Mutations in a minibinder against a Chloroflexota response regulator

The target is a response regulator transcription factor from Chloroflexota.

Target sequence: MVIRLIIAEDHQIVREGLRLFLNAQPDMKVVAEAENGKQALEAVQRYKPDVLLLDLLMPEMDGLAVLRALPQTAPETHVLVLTSANEDRLVLPAVRAGATGYVLKNISSAELAEAVRKVARGEPVLHPEITRMLMREVRQGPGAVAGEAFTQRELEVLSLLAHRLTNREIAAELGVSETTVKTHVRNILRKLGVSTRAEAARYAREQGLG

Starting binder sequence: SSIAEKILEYIEKRVKNPSQKKRYEKLKAEINSEDPLEFYEKLAELFVDILEEQGKLSKEEQEVLKSLILQLMKLMQ

The predicted pose of the binder on its target:
């Protein structure tokens, strides 16, 4: 059985190279190519491939929009994202949007071909760093961005900062001392890498915590 | 030696027409270019052209091709 692939990549020579590599595999066939998200969606609907190989790193490719649209329009097509480690902030959104696999670009060619095969069967393919990020999110919730996770109490304080409560009001709400709240605020500022309470409150509102 | 040197050695042995030979010589002179993205793009274009002429790729050629394409993707960030 031949795995039918679409490549979504906006840079021509990268796209051509990927096509040549994937077509060299005896069990694979690139059936279409796309240079942007619109073309990718159109090609997936027309060709109904087994796997969409999607590069999220391109500034002119709205890859997350493609991922969000596919469950409604092509639920049997699996997505394998190929990306660099430097795009950590896109990794979790891509997996949450329904990517079946997510691999780093330092993967060997044997590993890339095997990732395609696994994804074609619907098997998850996740780099270990992505697995750790997902496990951290399950245990701690969203919003841990500065490389150090927020504690549960810190998340509660951060949410209340978004609602513009004073430290006294936060202390009353949580049943703790104002000194305890000040300590949590200080730790929040350090973990976010910001200098002021207002910056933390703005961050919380932007993340939908308030 | 670098992946670029390895690919250039491969190309040297397989270049068959004057256009490809001219491209090869220019790339050889530019291996230490101040614009590595442009260099690797041109290198990839010539390498892919030669590989497509052959039809079938060896396992080694597949590894080199993948490495070159992923190097390009890294440089384009």

All structures and binding effects described here come from computation, and none has been measured.

The first design carries L51G in the binder's third helix, where Leu51 rests against target Leu20. In the presence of L51G, predicted binding appears diminished. The complex cannot be modelled reliably, but glycine probably gives up a hydrophobic contact and may also loosen the helix.

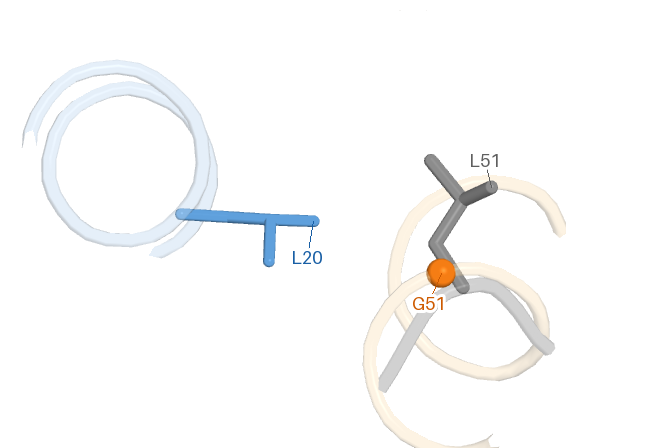
L51G beside target Leu20, with the old side chain gray, the new residue orange and target residues blue. Each close-up shows one of several predicted models, with close polar atoms joined by dashes; the text goes by what most predictions agree on, which may be fewer bonds.

In the same helix, V48I replaces a valine that contacts target Ile13. The V48I variant looks, in the model, like a better binder than the starting design. Ile48 lies against target Gly17, where the absence of a side chain may leave room for the extra carbon. The gain comes although binder Ala44 draws away from target Ile13 and binder Lys66 loses contact with target Ile107 and Ser108. V48I is carried forward.

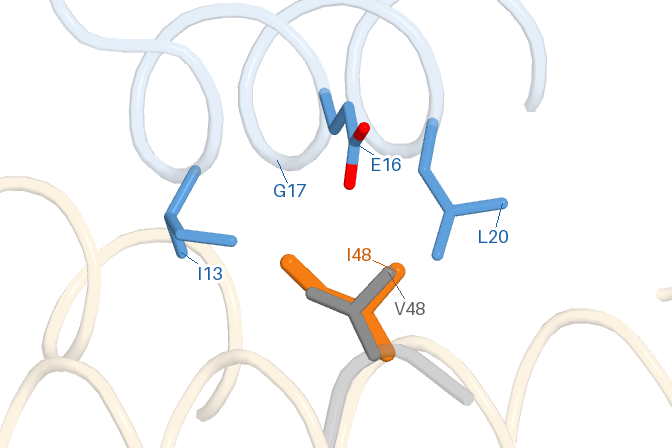
V48I with target Ile13, Glu16, Gly17 and Leu20.

L65D changes a leucine in the fourth helix that touches target Leu20 and Phe21. In this variant, predicted recognition of the target is much poorer than in the best design so far. No dependable binding geometry emerges. A carboxylate would probably be costly to bury against these nonpolar side chains.

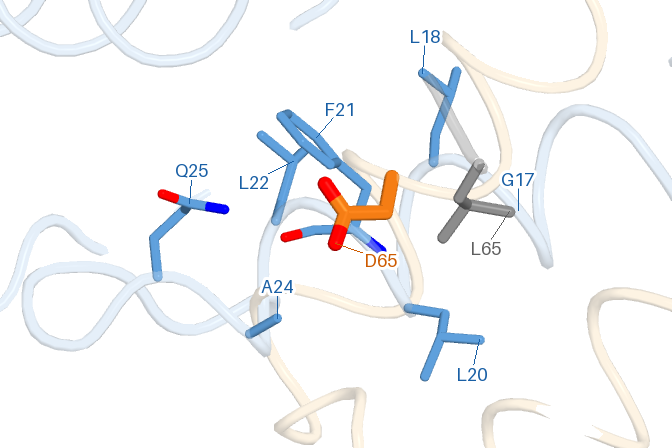
L65D overlaid on the earlier design's pose, near target Leu20 and Phe21.

L65K puts lysine in place of the same leucine. Computed binding strength seems far lower than for the best design so far, and the binder's placement is again uncertain. Since both charges fare badly, the likely problem is the loss of a well-fitted hydrophobic side chain.

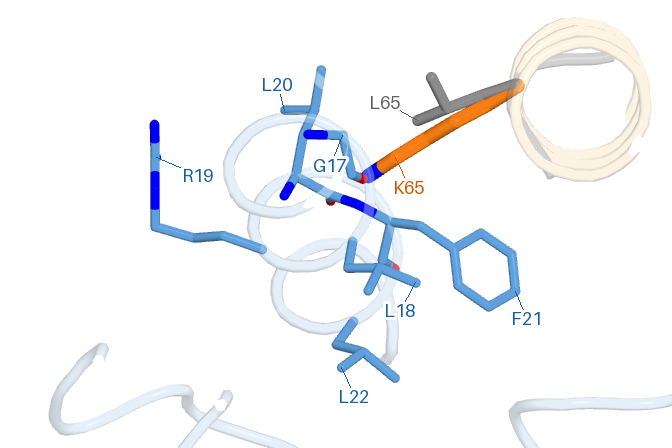
L65K overlaid on the earlier design's pose, near target Leu20 and Phe21.

E41Q alters a third-helix glutamate that lies against target His11 and hydrogen-bonds to it. Probably, E41Q leaves the binder holding the target much less tightly in the model. Gln41 loses His11 and only grazes target Ile13. Binder Ile48 shifts from target Gly17 to Ile13, and binder Lys66 and Ile69 lose target Phe21 and Val14, respectively. Glutamine is close to glutamate in size, so the carboxylate itself may be what secures His11.

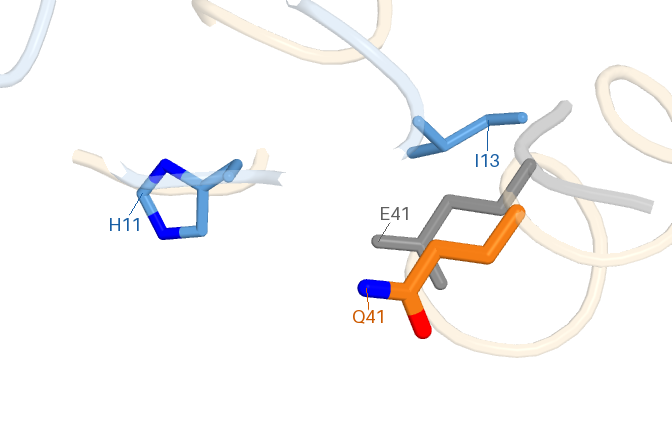
E41Q with target His11 and Ile13.

E41T replaces the same His11-bound glutamate with threonine. With this mutation, predicted binding appears diminished. Thr41 also misses His11 and just brushes target Ile13, while binder Ile69 again leaves target Val14. Both results suggest that the bond to His11 matters, although the contacts do not clearly explain why threonine costs less than glutamine.

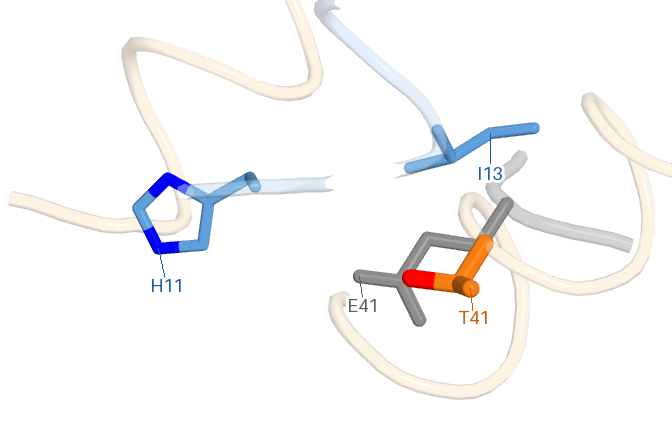
E41T with target His11 and Ile13.

One helical turn along, A44M enlarges an alanine that makes only marginal contact with target Ile13. The A44M variant is predicted to be a worse binder than the best design so far. Met44 does reach Ile13, but binder Ile48 moves from target Gly17 to Glu16, and binder Ile69 loses target Val14. The added bulk may disturb the neighboring fit more than the new contact repays.

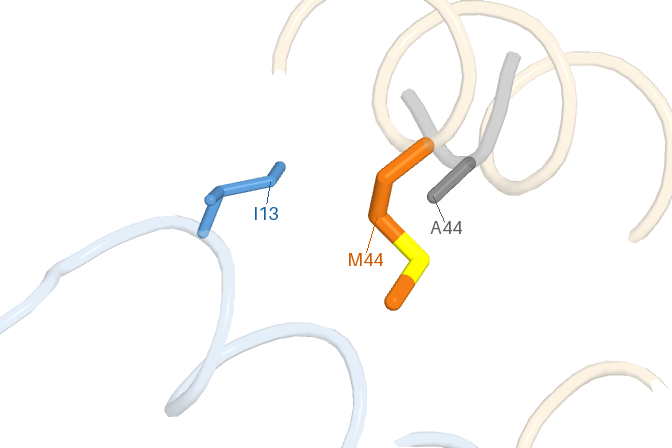
A44M with target Ile13.

Q62E changes a fourth-helix glutamine that sits against target Phe21 and Ala24 and hydrogen-bonds to target Gln25. In the Q62E variant, modelled recognition of the target is much poorer, and the arrangement of the complex is unresolved. Glutamate keeps the shape but cannot donate a side-chain hydrogen bond, and its charge probably suits this partly nonpolar site badly.

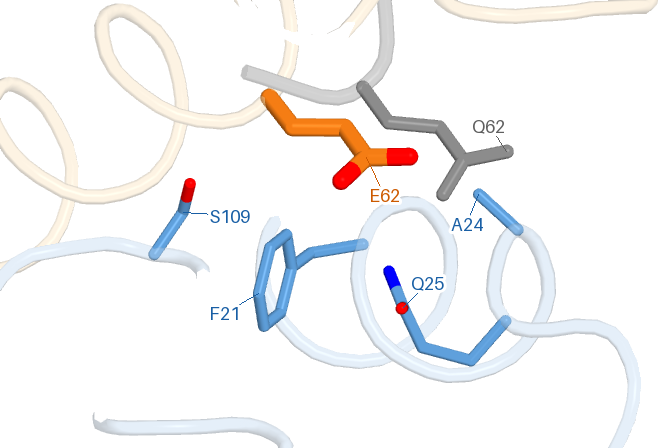
Q62E with target Phe21, Ala24, Gln25 and Ser109.

Farther along that helix, L72F replaces a leucine in contact with target Ile13 and Val14. Predicted binding strength seems far lower than for the best design so far. The model yields no trustworthy complex. Phenylalanine is still hydrophobic, so its larger, rigid ring is the likely difficulty.

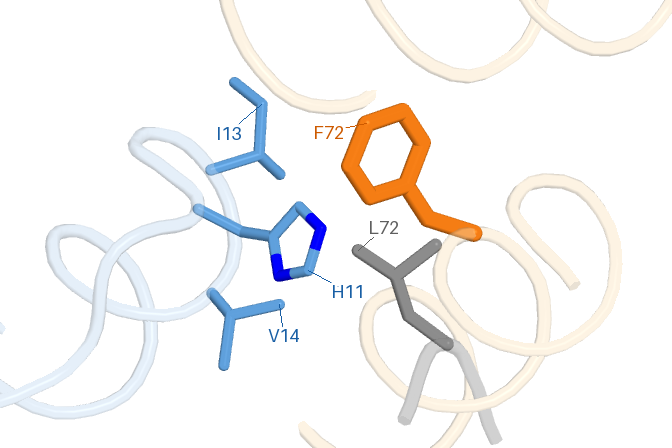
L72F with target His11, Ile13 and Val14.

L65F places an aromatic ring where binder Leu65 meets target Leu20 and Phe21. This mutation is expected to leave the binder attached much less tightly, and its position on the target cannot be established. Together with the charged variants, this suggests that the site needs leucine's size and shape as well as its hydrophobicity.

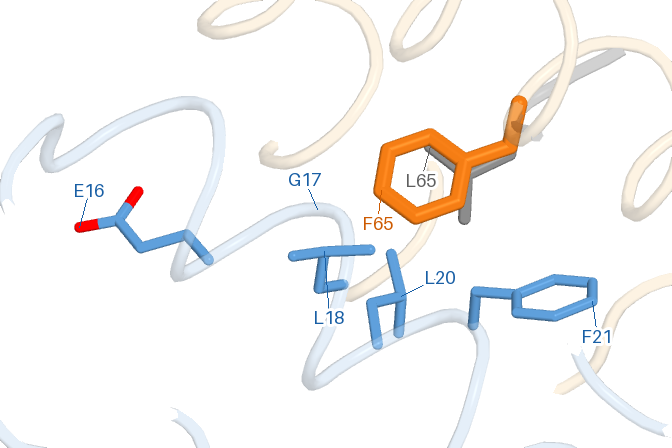
L65F overlaid on the earlier design's pose, near target Gly17, Leu20 and Phe21.

The next design combines L57E and L70E. Binder Leu57, in a loop, contacts target Leu20 and Ala24, while binder Leu70, in the fourth helix, only skims target Ile107. In the presence of both mutations, predicted binding appears greatly diminished, with no reliable model of the complex. Placing charge against Leu20 and Ala24 is a plausible cause, but the effects of the two mutations cannot be separated.

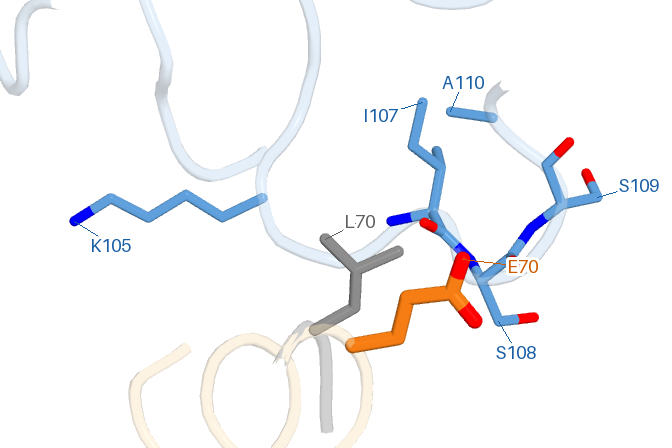
L70E overlaid on the earlier design's pose, near target Lys105, Ile107 and Ser108.

Q62S shortens the glutamine that touches target Phe21, Ala24 and Gln25. Computationally, this variant looks like a far worse binder than the best design so far, and it settles into no clear position. Serine is neutral but probably too short to bridge these residues. With Q62E, this points to a need for both glutamine's reach and its amide.

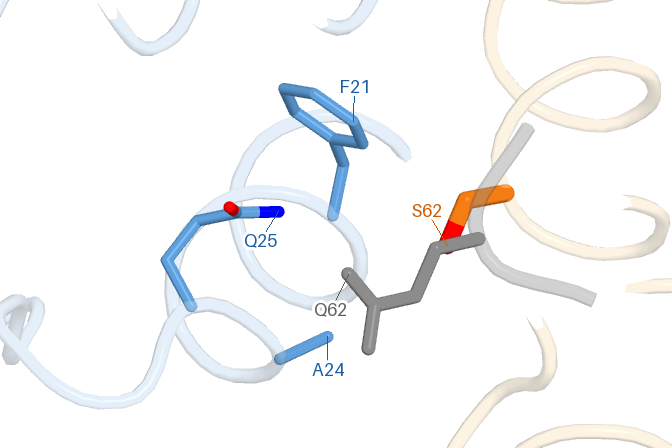
Q62S with target Phe21, Ala24 and Gln25.

L72W substitutes tryptophan for the leucine against target Ile13 and Val14. In the L72W variant, predicted recognition is much poorer, and the binding geometry is in doubt. As with phenylalanine, the ring system probably exceeds the available space.

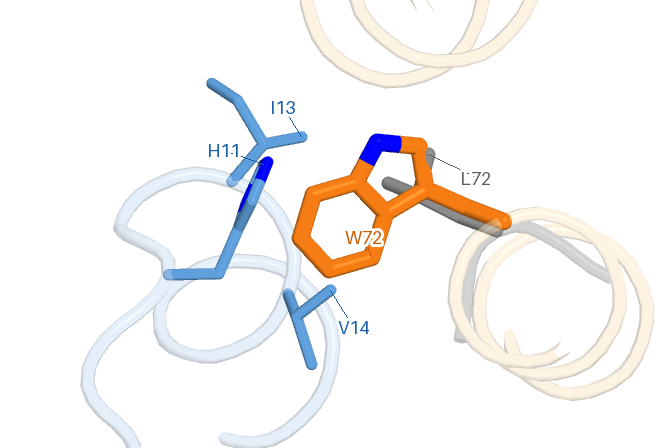
L72W overlaid on the earlier design's pose, near target His11, Ile13 and Val14.

K66F replaces a fourth-helix lysine that lies along target Phe21 and Leu112 and hydrogen-bonds to the backbone of target Ala110. Predicted binding strength seems far higher than for the best design so far. Phe66 keeps Phe21 and Leu112 and adds target Ile107, Ser108 and Ser109, while binder Leu70 gains contact with target Lys105. The ring probably fills a largely hydrophobic recess well enough to outweigh the lost hydrogen bond. K66F is kept alongside V48I.

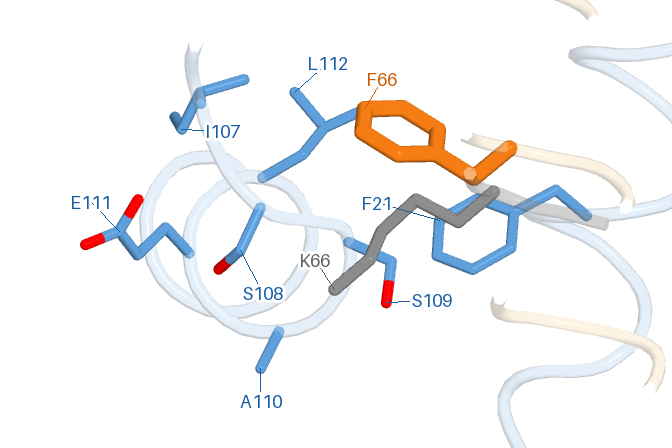
K66F with target Phe21, Ile107, Ser108, Ser109 and Leu112.

Another design pairs E52K with M73Y. Binder Glu52, in the third helix, forms a salt bridge with target Arg19 and touches target Leu20. Binder Met73, in the fourth, contacts target Val14, Leu82 and Lys105, with a backbone hydrogen bond to Lys105. Together, the mutations probably leave the binder holding the target more tightly, according to the prediction. Lys52 loses the salt bridge and only grazes target Glu16 and Leu20. Tyr73 retains methionine's neighbors without the hydrogen bond, and binder Leu65 gains target Gly17. Tyrosine may fill its site more fully, or lysine may complement the charge of Glu16, but the contacts do not explain the gain and neither mutation can be credited alone. Both are retained.

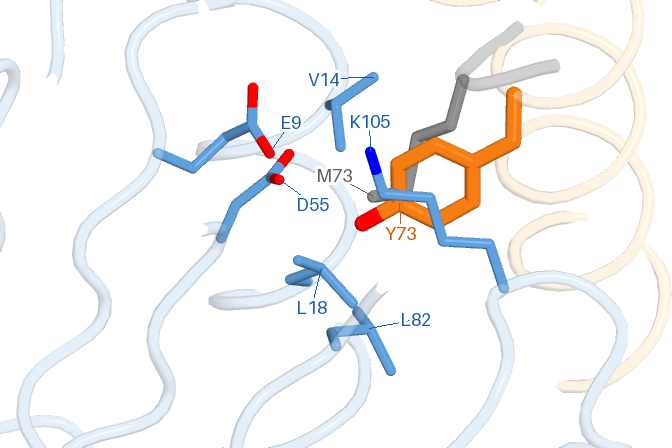
M73Y with target Val14, Leu82 and Lys105.

The best design overall carries V48I, E52K, K66F and M73Y. It is predicted to bind far better than the starting design, and its interface is modelled with confidence.

Final binder sequence: SSIAEKILEYIEKRVKNPSQKKRYEKLKAEINSEDPLEFYEKLAELFIDILKEQGKLSKEEQEVLFSLILQLYKLMQ

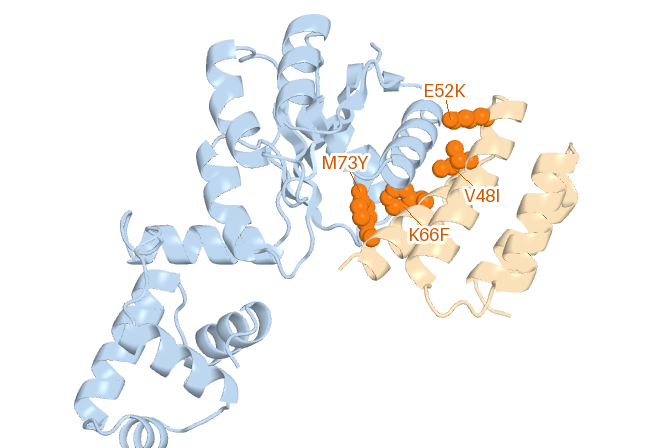
The final complex, with the target pale blue, the binder pale orange and side chains that differ from the start as orange spheres.

For this target, the predictions favor a close hydrophobic fit along the helix containing Ile13, Val14, Gly17, Leu20 and Phe21. On the binder, that means isoleucine at 48, leucines at 51, 65 and 72, and a small residue at 44, with Leu57 and Ile69 also contributing contacts. An aromatic ring is strongly favored at binder position 66, between target Phe21, Ile107 and Leu112. Tyrosine at 73 and lysine at 52 are supported only as a pair. Among polar contacts, the predictions favor binder Glu41 for target His11 and binder Gln62 for target Gln25, where even close substitutes fare badly. They disfavor glycine at binder position 51, methionine at 44, charge at 65, aromatic rings at 65 or 72, and glutamates at 57 and 70 together.